The target is the YjcQ protein from Eubacteriales.

Target sequence: MSKDDIEVIEYKILKYLYESIKAGHRAALSEVAWHCELFDITRDYWLYIMHDLIERELVSGLKYVDAKDMESVLKVGTFAITQVGREYLKENNLMQKVKSLLGEAFKITLGGVIGRL

Starting nanobody, numbered sequentially along the chain: QVQLVESGGSLVQPGGSLRLSCAASGRTSDLLLTGWFRQAPGKEREFVAAIESLDGDINYADSAKGRFTLSRDNTKNTVYLQMNSLKPDDTAVYYCAARLRYSPPYTAETMDYWGQGTQVTVSS

Folding the sequences together gives this model.
Amino acid sequence: MSKDDIEVIEYKILKYLYESIKAGHRAALSEVAWHCELFDITRDYWLYIMHDLIERELVSGLKYVDAKDMESVLKVGTFAITQVGREYLKENNLMQKVKSLLGEAFKITLGGVIGRL
Amino acid sequence: QVQLVESGGSLVQPGGSLRLSCAASGRTSDLLLTGWFRQAPGKEREFVAAIESLDGDINYADSAKGRFTLSRDNTKNTVYLQMNSLKPDDTAVYYCAARLRYSPPYTAETMDYWGQGTQVTVSS
Repeated sequence: MSKDDIEVIEYKILKYLYESIKAGHRAALSEVAWHCELFDITRDYWLYIMHDLIERELVSGLKYVDAKDMESVLKVGTFAITQVGREYLKENNLMQKVKSLLGEAFKITLGGVIGRL
Repeated sequence: QVQLVESGGSLVQPGGSLRLSCAASGRTSDLLLTGWFRQAPGKEREFVAAIESLDGDINYADSAKGRFTLSRDNTKNTVYLQMNSLKPDDTAVYYCAARLRYSPPYTAETMDYWGQGTQVTVSS
């Protein structure tokens, strides 16, 4: 499992959203953009990942748009982790594997990013 | 690659208004922030206003709040800075800037692309 595998990026997005709302901060979409403080990936790969999160209903408030000239993600409501997303974080075997892989270093990163908000 | 071209800088009297334009071309879909900085003679570049691409959130420097308005036309890949109630202290070269990453705060050091600058002079 590599640092930019889809499961790792999805875990980082979902965990960030959950920890942010617990700290009283509603995360903006830019905070989990393809070049953010949590990861650095291409825009095309980010779009693929966001599409997966939206289709599986792990996040809310977004719409995936595939216009002829450009794919994009639009904010159409409150951007948040869903109940399905929280259950996925807690119970999915790959999410637990990613949690173990990232360990304490990622917890420190999350605390730092959220604390500056 | 992205290129930024500013226009609209001029000489105006105190209390006057100007509208600056920044046209972006190239791979603009990858930009996460576009905005304006300014540099007065003998001073460092300072943040004026910027818009985050994904959320549309606009942030202003304290010196700009209430007087300057940033807007965006996505069909033209253009960002506008409407400057009202101009003061001599607003005299500067105004630079369009953009970046590929989300990285608060808004400092010149975090920008990936710069325009050539457009001169704004506010004088009696």

Every structure and every verdict on binding here comes from a prediction, not a measurement.

The first mutant carries L100V in the binder's CDR3, where the leucine only grazes target W34 and H35. It ranks higher than the starting design and becomes the parent, the design on which further swaps are made. V100 rests against target H35, which suggests that the shorter, beta-branched side chain fits more neatly beside the histidine ring.

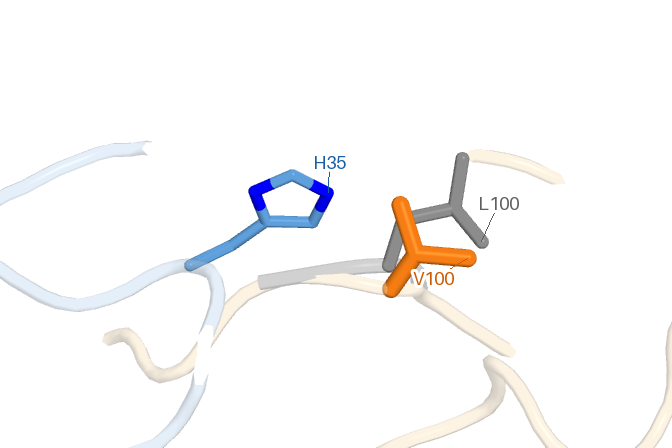
L100V beside target H35, with the old side chain in gray, the new one in orange and the target in blue. Only one of the repeated predictions is pictured each time, with dashes for its possible hydrogen bonds; the description keeps to bonds found in a majority of the models.

P105A replaces a CDR3 proline that has no lasting contact with the target. The mutant ranks higher, so the parent now carries L100V+P105A. A105 makes no stable contact either, and the interface does not explain the gain. Releasing the proline's constraint on the backbone may help the loop settle.

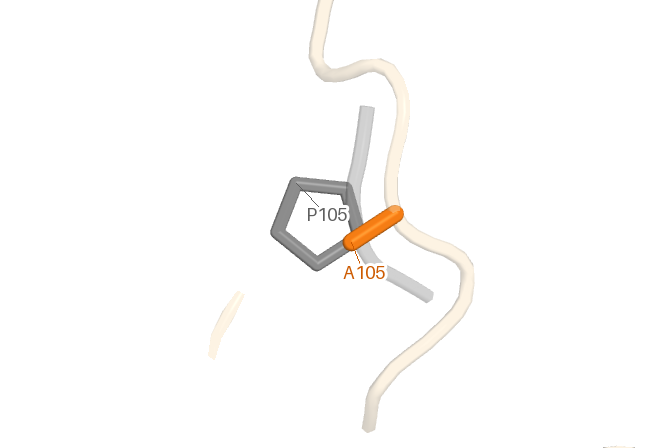
P105A, with no target residue near enough to draw.

In CDR2, G56D puts an acidic side chain on a glycine that does not engage the target. The ranking is essentially unchanged, and the parent keeps G56. The aspartate finds no consistent partner, so its charge probably has little bearing on the interface.

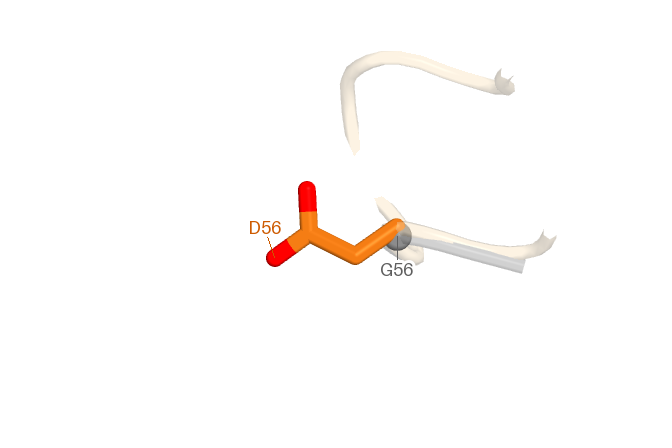
G56D, with no target residue in drawing range.

L54V shortens a CDR2 leucine that lies against the hydrophobic target residues L29, W34 and W46. This mutant ranks lower than the parent. Valine touches target L29, S30 and W34 but not W46. Although binder L32 gains contact with target H35, binder D55 loses its contact with target A28, a hydrogen bond to S30 and its salt bridge to K75. A changed fit at position 54 appears to unsettle the polar contacts next door.

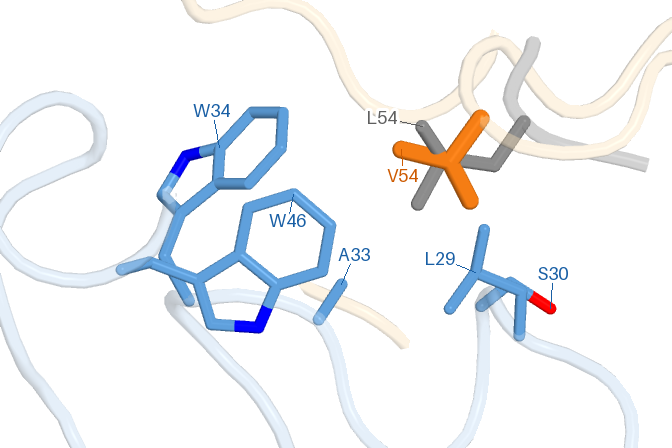
L54V among target L29, S30, A33, W34 and W46.

The CDR1 swap L32Y places an aromatic ring where leucine contacts target A33 and W34. The result ranks far lower. The binder cannot be placed reliably on the target, so no new contacts can be assigned. One possibility is that tyrosine is too bulky for a site that suits leucine's shape.

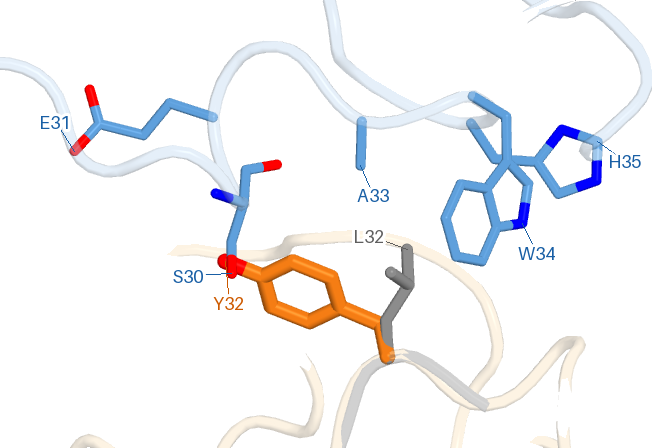
L32Y laid onto the parent's pose, with target S30, E31, A33, W34 and H35.

D55E lengthens a CDR2 aspartate that touches target A28 and L29, hydrogen-bonds to the backbone of L29 and S30 and to the S30 side chain, and forms a salt bridge with K75. The mutant ranks about level with the parent and is not kept. Glutamate retains the salt bridge and the bond to the L29 backbone, and lies against both residues, but gives up A28 and S30. Elsewhere, binder D30 gains a backbone hydrogen bond to target W34, and binder L54 reaches target S30. The preserved charge and these additions may offset the losses.

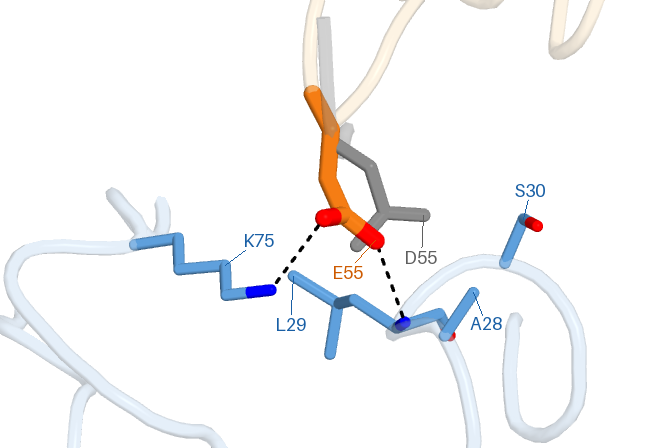
D55E with target A28, L29, S30 and K75.

D30N removes the charge from a CDR1 aspartate that only brushes target W34 and R43. The ranking hardly moves, and the parent stands. Asparagine makes the same faint contacts, suggesting that the negative charge contributes little here despite the nearby arginine.

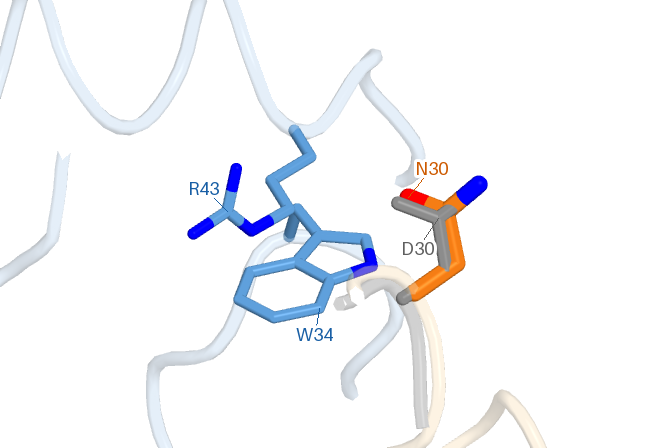
D30N near target W34 and R43.

L54E introduces a carboxylate where the binder's leucine meets target L29, W34 and W46. It ranks far lower than the parent, and the prediction yields no dependable arrangement of the complex. The likely cause is the cost of stripping water from a charged group to seat it among nonpolar side chains.

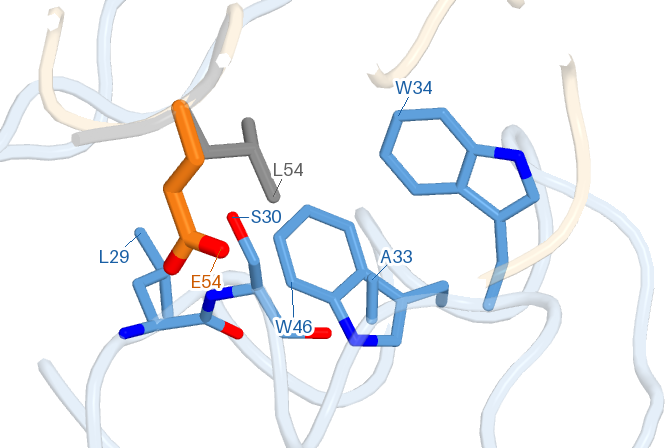
L54E laid onto the parent's pose, with target L29, S30, A33, W34 and W46.

D30S substitutes a small hydroxyl side chain for the binder aspartate at the fringe of target W34 and R43. Mutant and parent rank about the same, so D30 stays. The serine just skims W34, and binder V100 loses its contact with target H35 at no evident cost. Together with D30N, this points to a peripheral role for binder position 30.

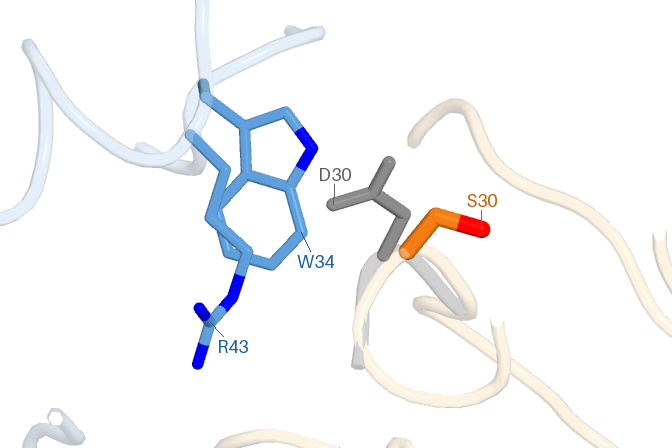
D30S near target W34 and R43.

With L54A, the CDR2 side chain that contacts target L29, W34 and W46 is cut back to a methyl group. The mutant ranks far lower. Alanine still touches L29 and W34 but misses W46. Binder S29 loses its hold on target R43, including the backbone hydrogen bond, and binder D55 leaves target A28. New contacts form from binder D30 and L32 to target H35 and from binder S53 to target W34, but they apparently cannot replace the leucine's nonpolar packing.

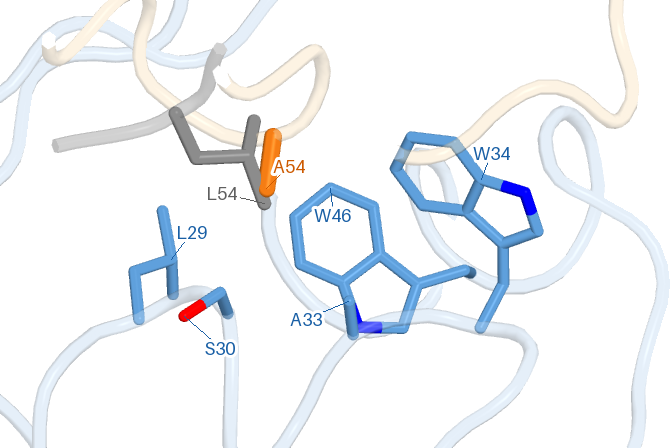
L54A among target L29, S30, A33, W34 and W46.

D55N exchanges acid for amide at the binder residue that pairs with target K75, touches A28 and hydrogen-bonds to L29 and S30. This swap ranks lower than the parent. Asparagine makes only glancing contact with target A28, L29 and S30, and the salt bridge and hydrogen bonds are gone. Since glutamate is tolerated and the similarly sized asparagine is not, charge seems to matter more than length here.

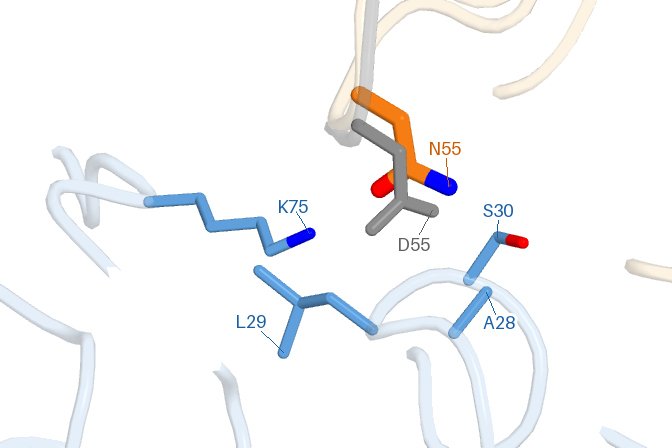
D55N with target A28, L29, S30 and K75.

In CDR1, L31D puts a charge in place of a leucine that has only marginal contact with target W34. The mutant ranks far lower. D31 has no persistent target contact, and binder S29 no longer lies against target R43. These small changes do not account for so large a drop. The leucine may support the shape of CDR1 from within the binder, a role that aspartate would fill poorly.

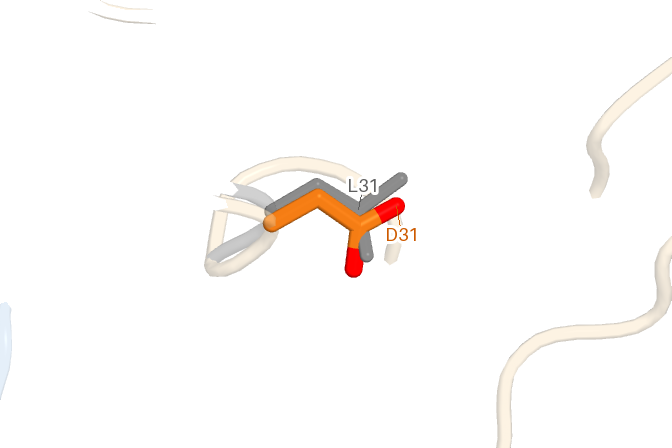
L31D, with no target residue close enough to show.

S29T adds a methyl group to a CDR1 serine that sits against target R43 and M70 and hydrogen-bonds to R43 through its backbone. There is no appreciable change in rank, and the parent keeps serine. Threonine reproduces all these contacts, as is reasonable for a similar side chain at a position that bonds through the main chain.

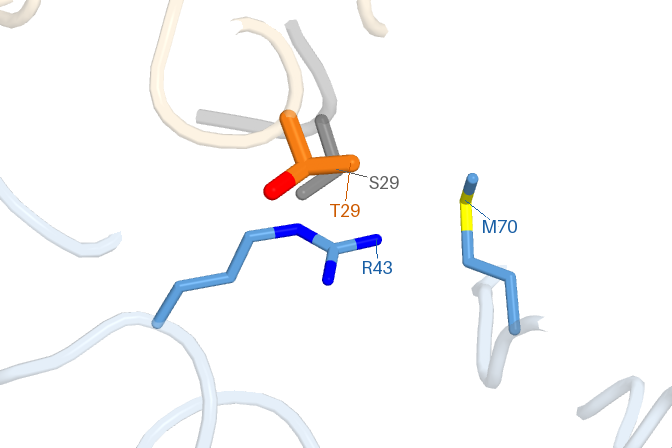
S29T beside target R43 and M70.

L54S sets a small polar residue where the binder's leucine contacts target L29, W34 and W46. Compared with the parent, it ranks far lower. Serine keeps L29 and W46 but loses W34. Binder S53 picks up target W34 and binder D55 leans against target K75, while, as with alanine, binder S29 parts from target R43 and D55 from target A28. Serine probably offers too little nonpolar surface to cover this patch.

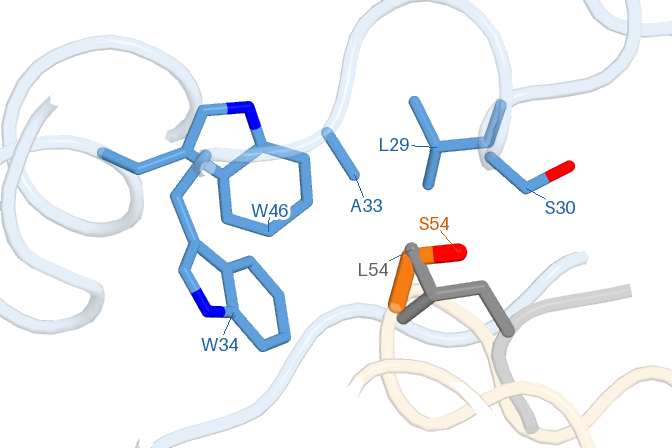
L54S among target L29, S30, A33, W34 and W46.

L54Y brings a larger, aromatic side chain to the same leucine site against target L29, W34 and W46. It ranks far lower, and its position on the target is too uncertain for contacts to be read. Aromatic rings often pair well with tryptophan, but this site may lack room for a rigid ring and its hydroxyl.

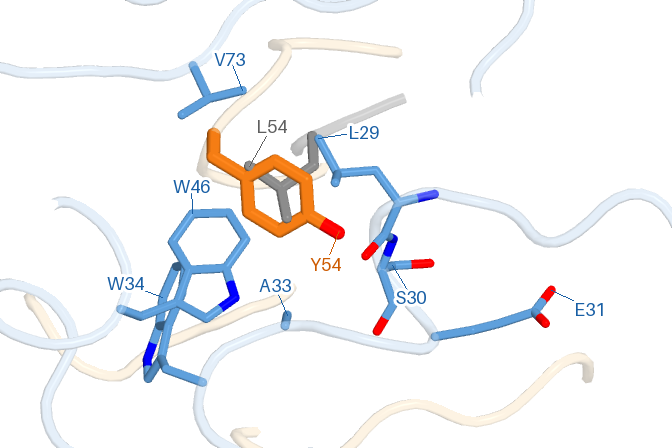
L54Y laid onto the parent's pose, with target residues including L29, W34, W46 and V73.

L54I keeps the size and hydrophobicity of the binder leucine facing target L29, W34 and W46, but moves its branch point toward the backbone. The mutant ranks far lower than the parent. Isoleucine retains these partners and adds target A33, yet binder D55 no longer nestles against target A28 and L29, nor binder S29 against target R43. Beta-branching may shift the loop and its neighbors, so leucine's particular shape appears to matter. The contacts do not explain why isoleucine fares worse than valine.

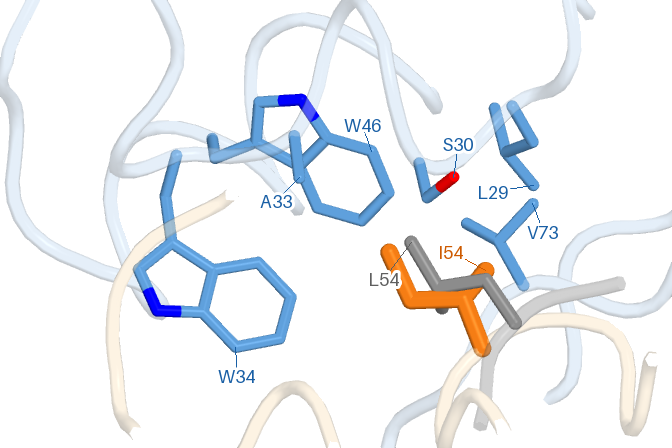
L54I among target L29, S30, A33, W34, W46 and V73.

In CDR3, Y102K replaces a tyrosine that lies along target S30, E31 and C36 and shares a backbone-to-backbone hydrogen bond with H35. The swap leaves the design ranked far lower. Lysine preserves the backbone bond and the S30 and C36 contacts but loses E31, despite their opposite charges. The salt bridge from binder D55 to target K75 also disappears. The broad ring likely supplies a packing surface that a flexible, charged chain cannot.

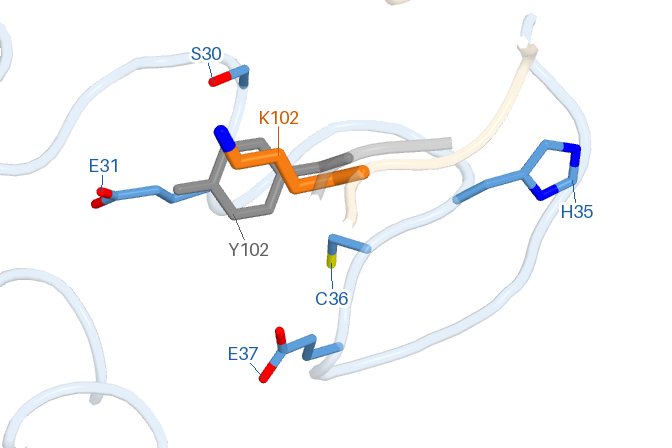
Y102K with target S30, E31, H35, C36 and E37.

L32M trades the branched CDR1 leucine on target A33 and W34 for a longer, unbranched side chain. This mutant ranks lower, and the parent is retained. Methionine reaches the same residues, but packing is lost between binder S29 and target R43 and between binder V100 and target H35. Taken with L32Y, the result suggests that a compact leucine best lets the surrounding loops sit against the target.

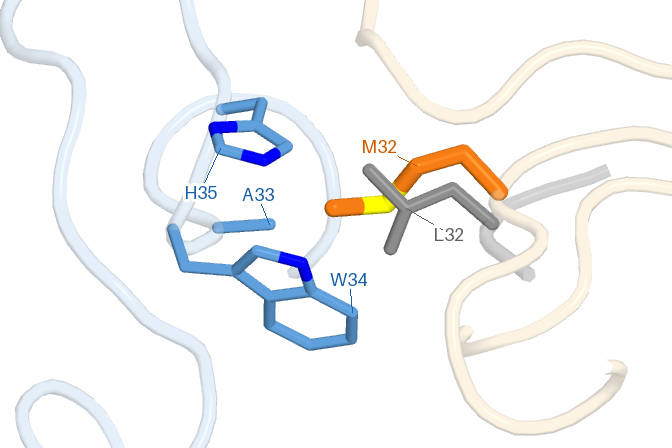
L32M beside target A33, W34 and H35.

The best design overall is L100V+P105A. It ranks far higher than the starting nanobody, and its interface is predicted with confidence.

Final sequence: QVQLVESGGSLVQPGGSLRLSCAASGRTSDLLLTGWFRQAPGKEREFVAAIESLDGDINYADSAKGRFTLSRDNTKNTVYLQMNSLKPDDTAVYYCAARVRYSPAYTAETMDYWGQGTQVTVSS

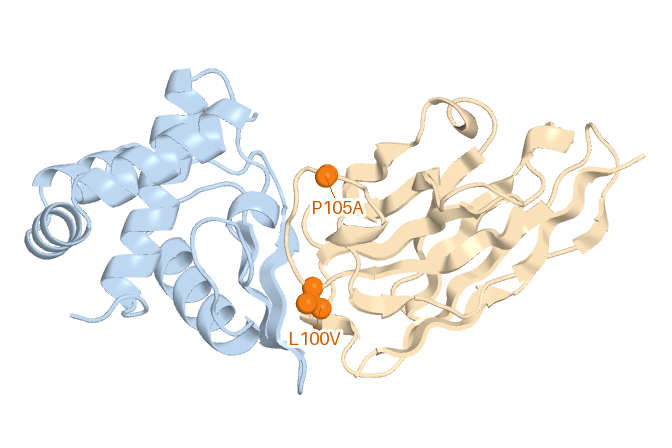
The final complex, with the target in pale blue, the binder in pale orange and the L100V+P105A side chains as orange spheres.

Against YjcQ, the predictions favor a closely fitted hydrophobic center bordered by polar contacts. Binder position 54 calls for leucine against target L29, W34 and W46: valine ranks lower, and isoleucine, alanine, serine, glutamate and tyrosine far lower. Leucine is also preferred at binder position 32, against target A33 and W34. Binder position 55 favors an acid, either aspartate or glutamate, that can pair with target K75 and hydrogen-bond to the L29 backbone.

In CDR3, the modelled interface favors valine over leucine at 100, beside target H35, and tyrosine over lysine at 102, along target S30, E31 and C36. Alanine is preferred to proline at 105, probably for an indirect reason. Binder R101 contacts target H35 and forms a salt bridge with D40, though no swap tests its importance. In CDR1, serine or threonine at 29 maintains the backbone bond to target R43, and binder positions 30 and 56 accept the polar swaps tried without benefit. For predicted binding, the changes to avoid are reshaping the binder's leucines at 32 and 54, neutralizing the acid at 55, and putting charged residues in place of L31, L54 or Y102.